Interviewer: The target is a nuclease from Brevundimonas, with this sequence: MTVALIGVMAFYVTLNWSPVGDPLPAQTAIAAMPTAIPDRATLACAVAYINDGDTLRCRDGTPIRLHAVAAREADETCSTGHPCPTATAASATHELTRLAAGRTIRCQPTGRSYNRVTAICWTPEGEEINCAMIRSGTALVWEKFERQAPLCRLR

The starting minibinder is: GLSDEEIEALIKRLIAEHLRNYRYHREEDDDGNVYYYVVDTDIEGMELMFTDIQDLYDYLLREREARQ

Folding the sequences together gives this model.
């Protein structure tokens, strides 16, 4: 019976390889999420790439740096003068990937960081990504910039 | 209340007297919208944008107090 069990397992795996890229079920749940995205979130960003825990890139090439969020650099260091979280860069990248990768997010510009737009961004469900990064513990709030434009925590 | 020009003069004076590491400039887009920027030269490459000049002035007042 050992050969039959191996064959069944192989068939079962093969038969269960459904095309995963199928469209989501048509509105299986009405999104009850409140529309919390402010009108000033005028920048639509179809996320193409997560650079690290505070930087991502849109499909149109726009690089976005998360306003008031400080994560470790990809090499696990902190730039001089930046808040330096104890959480790893890998954990921050993972969290931002969970929130934003493959999605279209909406962003409110707050300034510039070299060639990047600094912004507060929301998921399609209305969750503020910047605040979620802070609340998860994977990034620190950069208080100087939070005083410029508050995150959801202290509105 | 103060006019936008009067607030701008207060911003420039506040920077010159108390916040000398800051630089101020404004930009106007093609539609006539005005954007107000400050750069803290102690933080490389970062420009903070405001759409309301009163908010910028209030921010700089808080920055001055944070130094004390």
């Amino acid at each position: 019976m050992t050969v039959a069990l191996i064959g069944v397992m192989a068939f079962y795996v093969t038969l269960n390889w459904s095309p995963v890229g199928d469209p989501l079920p048509a509105q299986t749940a009405i999104a009850a999420m409140p529309t919390a995205i402010p009108d000033r979130a005028t920048l639509a960003c179809a996320v193409a790439y997560i650079n690290d825990g505070d930087t991502l890139r849109c499909r149109d090439g726009t690089p976005i740096r998360l306003h008031a969020v400080a994560a470790r650099e990809a090499d696990e260091t902190c730039s001089t003068g930046h808040p330096c979280p104890t959480a790893t860069a890998a954990s921050a990248t993972h969290e931002l990937t969970r929130l934003a990768a493959g999605r279209t997010i909406r962003c409110q510009p707050t300034g510039r960081s070299y060639n990047r737009v600094t912004a507060i961004c929301w998921t399609p469900e209305g969750e503020e990504i910047n605040c979620a990064m802070i609340r998860s513990g994977t990034a620190l709030v950069w208080e100087k910039f939070e005083r410029q434009a508050p995150l959801c925590r202290l509105r | 209340g103060l006019s936008d020009e009067e607030i701008e003069a207060l911003i420039k004076r506040l920077i010159a007297e108390h916040l000398r590491n800051y630089r101020y400039h404004r930009e106007e887009d093609d539609d006539g919208n005005v954007y107000y920027y400050v750069v803290d030269t102690d933080i490389e490459g970062m420009e903070l944008m405001f759409t309301d000049i009163q908010d910028l002035y209030d921010y700089l007042l808080r920055e001055r107090e944070a130094r004390q």

Every structure and every effect on binding discussed here is a computed prediction rather than a measurement.

The first mutant is Y to F at position 36, in the binder's second strand, where the tyrosine makes no lasting target contact. Is predicted binding stronger or weaker?

Designer: Much weaker, so the starting design stays. F36 makes no lasting contact either, so the contacts don't explain the drop.

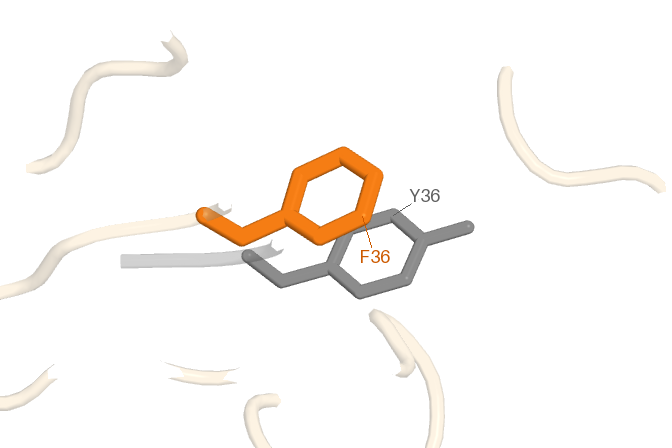
Y to F at position 36, with the old side chain gray and the new one orange; target residues, blue in close-ups, are too distant to appear. Here and below, any dashes link polar atoms that lie close in one sampled model; a bond that most other predictions lack is treated as absent in the text.

Interviewer: Take R to Q at position 67, in the second helix, also without steady target contact. Does predicted binding rise?

Designer: Yes, it rises, and this mutant becomes the current lead. Q67 doesn't engage the target either. Removing a positive charge might suit a site rich in arginine and lysine, but that is conjecture.

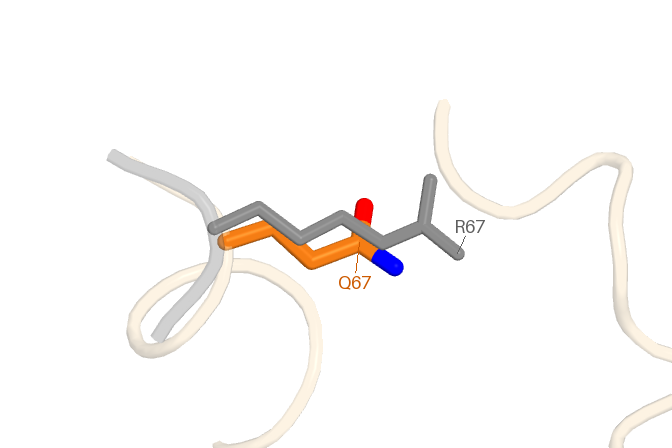
R to Q at position 67, with no target residue near enough to show.

Interviewer: Next is M to E at position 46, in the third strand, where methionine rests against target S113 and F145. True or false: predicted binding about equals the current lead's?

Designer: False; it is worse. E46 keeps both contacts and hydrogen-bonds to S113, but binder I43 leaves target W142, and binder Y59 loses its hydrogen bond to the target's K144 backbone. These surroundings may accommodate a charge poorly.

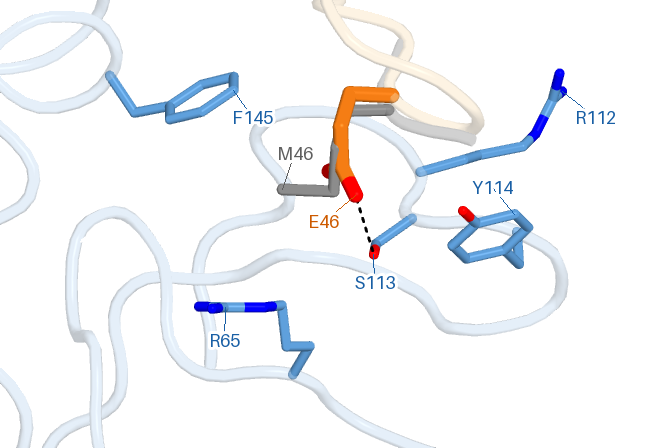
M to E at position 46, with target R65, R112, S113, Y114 and F145.

Interviewer: Consider I to M at position 43, a loop residue nestled against target W142, K144 and F145. Stronger or weaker in the prediction?

Designer: Far weaker. M43 touches the same residues, while binder Y59 loses its bond to the target's K144 backbone. Flexible methionine may fit among these neighbours less well than branched isoleucine.

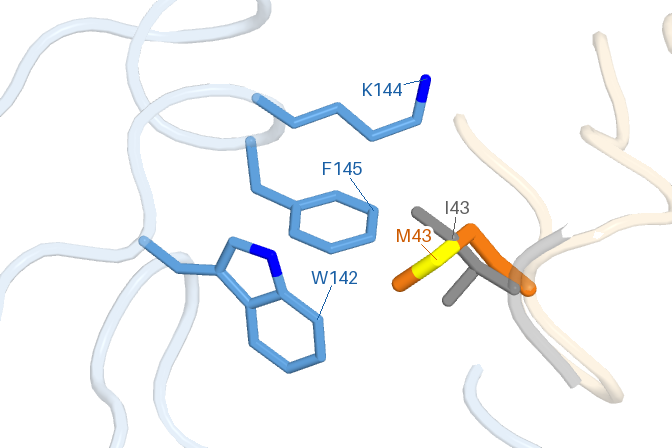
I to M at position 43, with target W142, K144 and F145.

Interviewer: R to Y at position 62, in the second helix, replaces an arginine that hydrogen-bonds to the target's R147 backbone. Does modelled binding go up?

Designer: No, it stays about level, and the current lead stands. Y62 leans on R147, perhaps compensating for the hydrogen bond, while binder M49 loses touch with target P109.

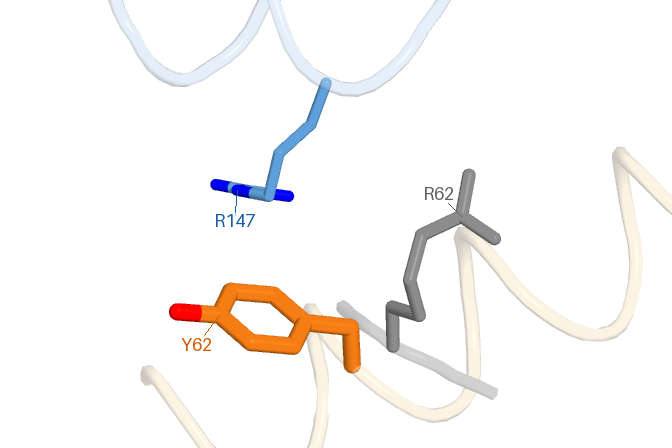
R to Y at position 62, with target R147.

Interviewer: Y to Q at position 22, in the first strand, replaces a hydrogen-bond partner of target K144. Is it true that expected binding is about equal?

Designer: True, so Y22 stays. Q22 only grazes K144, and binder Y59 now bonds to that lysine's side chain instead of its backbone. The bond from Y22 seems dispensable.

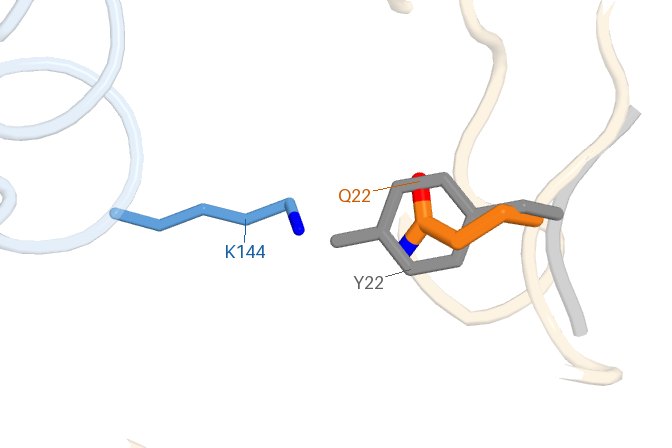
Y to Q at position 22, with target K144.

Interviewer: Now M to I at position 49, in the third strand. Methionine lies against target P109 and T110, and its backbone hydrogen-bonds to the target's T110 backbone and Q148. Is computed binding stronger or weaker?

Designer: Much weaker. The binder has no reliable placement on the target. Isoleucine is hydrophobic too, so methionine's slender shape probably matters.

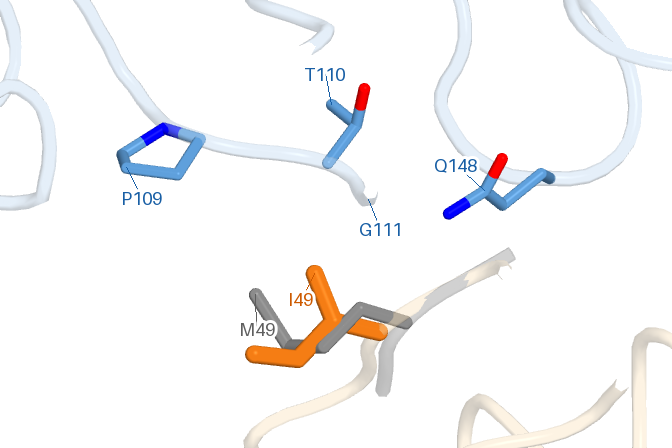
M to I at position 49, with target P109, T110, G111 and Q148.

Interviewer: Does M to Y at position 49, replacing that same methionine beside target P109 and T110, raise predicted binding?

Designer: No, it falls steeply. Again no dependable pose emerges. An aromatic ring may be too bulky where the backbones meet.

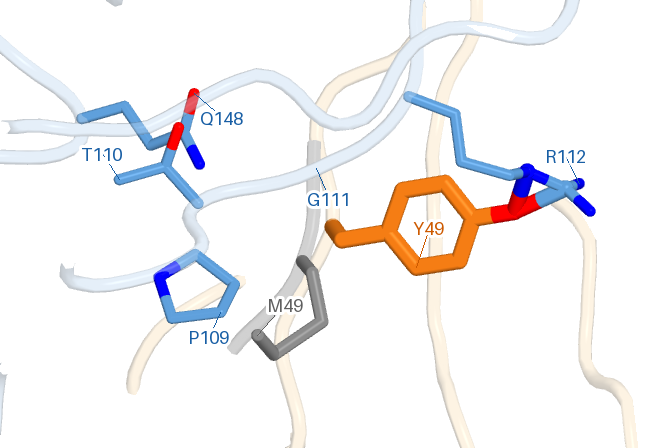
M to Y at position 49, with target P109, T110, G111, R112 and Q148.

Interviewer: Suppose I claim that M to T at position 49, at those same contacts, leaves modelled binding about equal.

Designer: False; it is far worse. T49 merely brushes target R112 and Y114, binder G45 and E47 lose their backbone pairing, and binder E44 shifts to target S79 and T80. A long, unbranched side chain apparently helps keep this strand aligned.

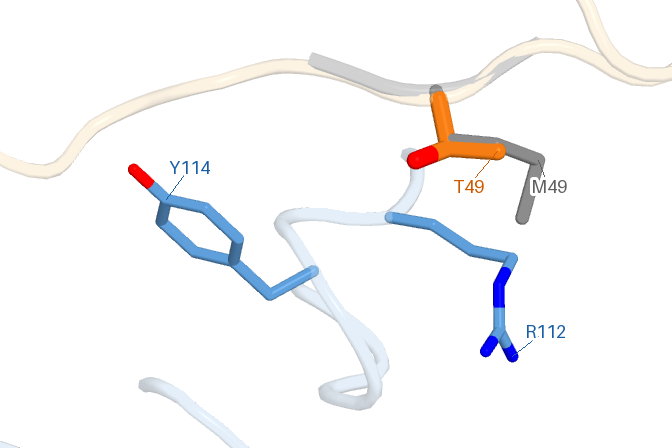
M to T at position 49, with the earlier binder overlaid on the mutant's pose and target R112 and Y114.

Interviewer: Take Y to E at position 59, in the second helix. Tyrosine hydrogen-bonds to the target's K144 backbone and presses against its R147 and Q148. Stronger or weaker predicted binding?

Designer: Weaker by a wide margin, with no trustworthy pose. Glutamate complements the nearby positive charges, but probably cannot replace the ring's reach and packing surface.

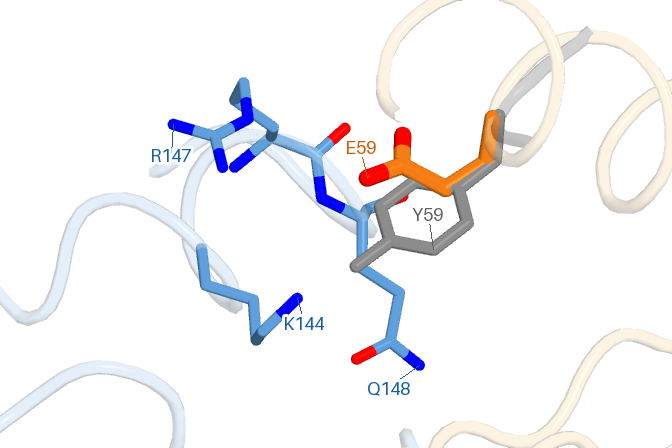
Y to E at position 59, overlaid on the earlier pose, with target K144, R147 and Q148.

Interviewer: With E to D at position 47, the old third-strand residue meets target R112 through backbone pairing, packing and a salt bridge. Does computed binding improve?

Designer: No, it drops sharply. Yet D47 keeps those interactions, and binder H25 gains a hydrogen bond to R112. The shorter side chain might strain the geometry, but the contacts show no cause.

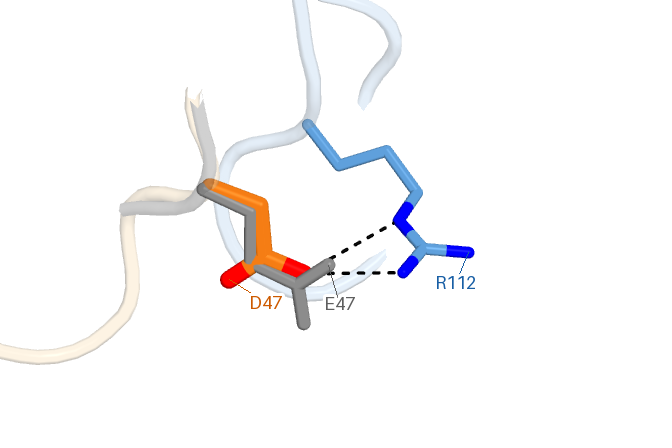
E to D at position 47, with target R112.

Interviewer: A to L at position 66, in the second helix, replaces an alanine that hardly reaches target R147. About equal in predicted binding: true or false?

Designer: False; it is better, and becomes the current lead, retaining Q67. L66 settles against R147, probably because leucine can reach the hydrocarbon stretch of that arginine.

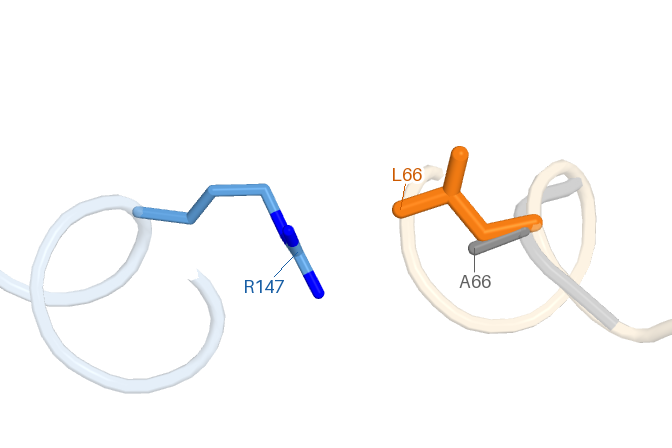
A to L at position 66, with the earlier binder overlaid on the mutant's pose and target R147.

Interviewer: What about D to N at position 31, a loop residue without steady target contact? Is expected binding stronger or weaker?

Designer: Neither; it is about equal, and D31 stays. N31 forms no lasting contact, so this charge seems unimportant.

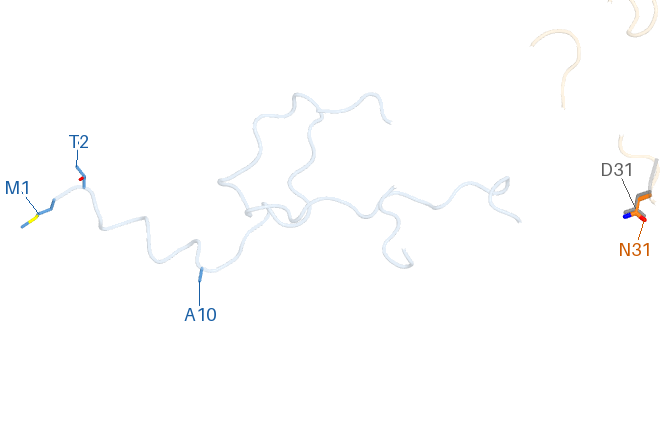
D to N at position 31, with target M1, T2 and A10.

Interviewer: Now I to M at position 43 comes with L to M at position 48. The loop isoleucine touches target W142, K144 and F145, and the third-strand leucine touches target F145 and Q148. Does predicted binding rise?

Designer: No, it stays flat, and neither is kept. Both methionines preserve those contacts, and binder E44 gains a backbone hydrogen bond to target Y114. M48 may offset M43's earlier penalty around F145, though the current lead has also gained L66 since then.

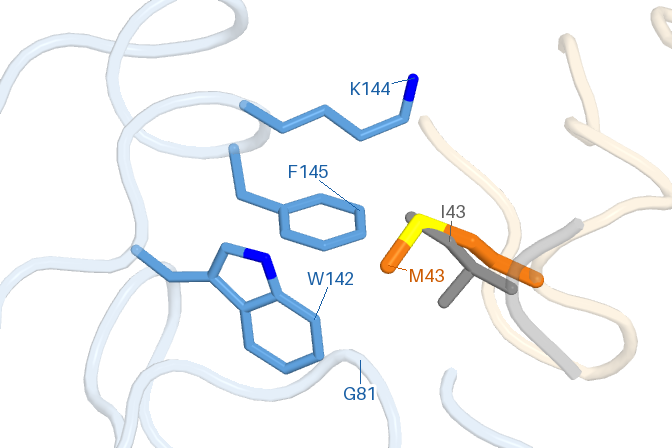
I to M at position 43, with target G81, W142, K144 and F145.

Interviewer: M to E at position 46 returns on the current lead, replacing the methionine against target S113 and F145. Is it true that modelled binding is about equal?

Designer: No, it is far worse. E46 keeps those contacts and hydrogen-bonds to S113, and binder E44's backbone bonds to target Y114, but binder I43 loses target W142. The added bonds may not repay taking a charge out of water among these neighbours.

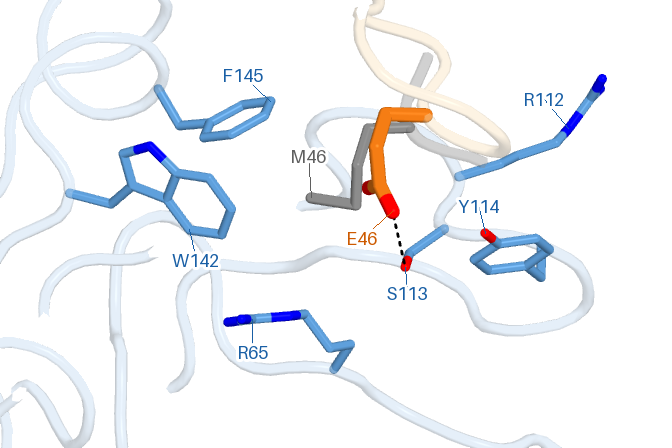
M to E at position 46, with target R65, R112, S113, Y114, W142 and F145.

Interviewer: Y to E at position 22 replaces the tyrosine bonded to target K144. Stronger or weaker, as computed?

Designer: Much weaker. E22 has no steady target contact. Binder D42 gains a salt bridge to K144, but binder D40 and I43 stop packing there, and Y59 loses its bond to that lysine's backbone. Since glutamine is tolerated, the extra charge probably disturbs this network.

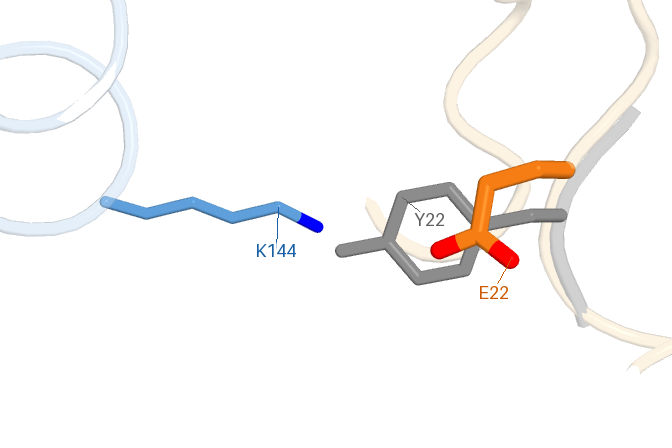
Y to E at position 22, with target K144.

Interviewer: I to A at position 7 trims a first-helix residue with no lasting target contact. Does predicted binding increase?

Designer: No, it holds roughly steady, so I7 stays. A7 also lies clear of the target, which likely explains the indifference.

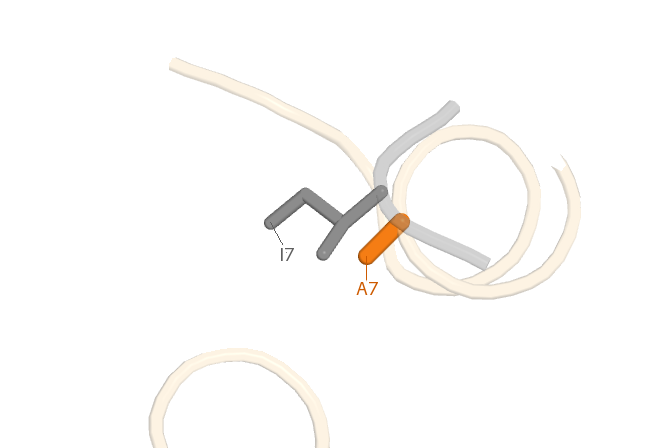
I to A at position 7, with no target residue near enough to show.

Interviewer: Consider M to E at position 46 together with L to Q at position 48. Methionine contacts target S113 and F145, and leucine contacts target F145 and Q148. True or false: expected binding is about equal?

Designer: False; it is better, and the pair enters the current lead. Both keep their packing, while binder E46 hydrogen-bonds to target S113 and binder Q48 to target Q148. Binder E44's backbone bonds to target Y114, and binder Y59 switches to the side chain of target K144. Since E46 alone hurts, glutamine may give it a more polar environment. The substitution at 48 never appears alone, so its independent effect is unknown.

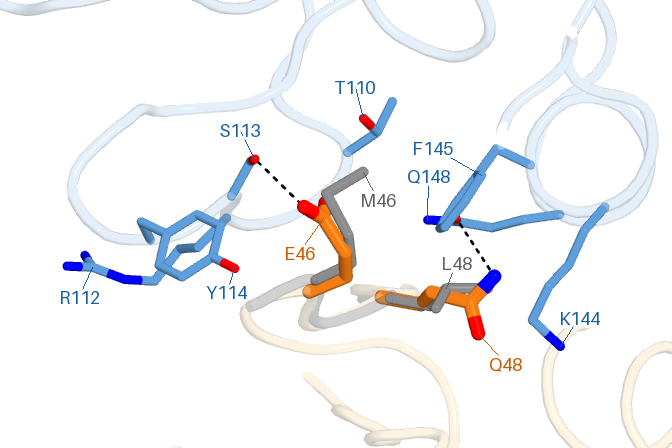
M to E at position 46 and L to Q at position 48, with target residues including S113, Y114, F145 and Q148.

Interviewer: G to T at position 45 changes a loop glycine whose backbone pairs with that of target Y114. Is predicted binding stronger or weaker?

Designer: Far weaker, so glycine stays. The mutant finds no convincing pose. The loop probably needs glycine's small size or backbone freedom.

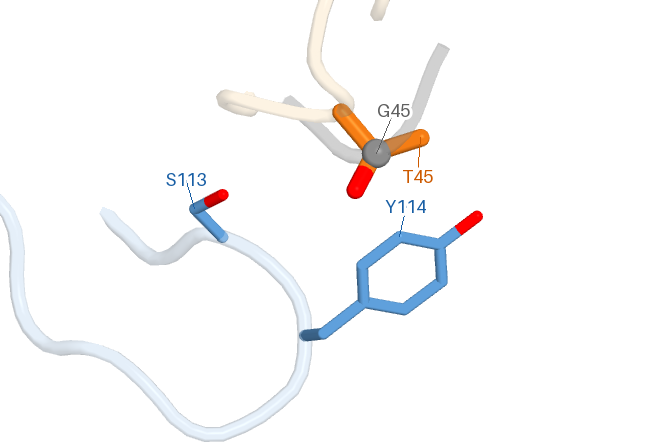
G to T at position 45, with target S113 and Y114.

Interviewer: Which design comes out best overall?

Designer: The one carrying E46, Q48, L66 and Q67, predicted to bind far better than the start, with a confidently modelled interface: GLSDEEIEALIKRLIAEHLRNYRYHREEDDDGNVYYYVVDTDIEGEEQMFTDIQDLYDYLLRERELQQ

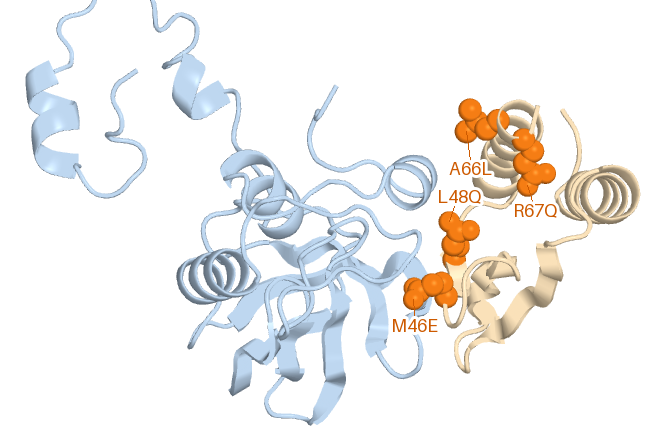
The final complex, with the target pale blue, the binder pale orange and side chains that differ from the start as orange spheres.

Interviewer: What does this target want from a binder?

Designer: The predictions favor a loop and strand that pair with the backbone of target T110, R112 and Y114. On the binder, that calls for glycine at 45, glutamate rather than aspartate at 47, and methionine rather than a branched or aromatic residue at 49.

They also favor covering the target helix from K144 to Q148 with the binder's hydrophobic I43 and L66 and aromatic Y59. Binder F50 adds packing, and D40 and E63 form salt bridges, though no mutant probes these three. Binder E46 and Q48 are favored together, adding hydrogen bonds while preserving packing on target F145.

The predictions argue against E46 while leucine remains at 48, and against glutamate at binder positions 22 or 59, however inviting the target's positive charges look.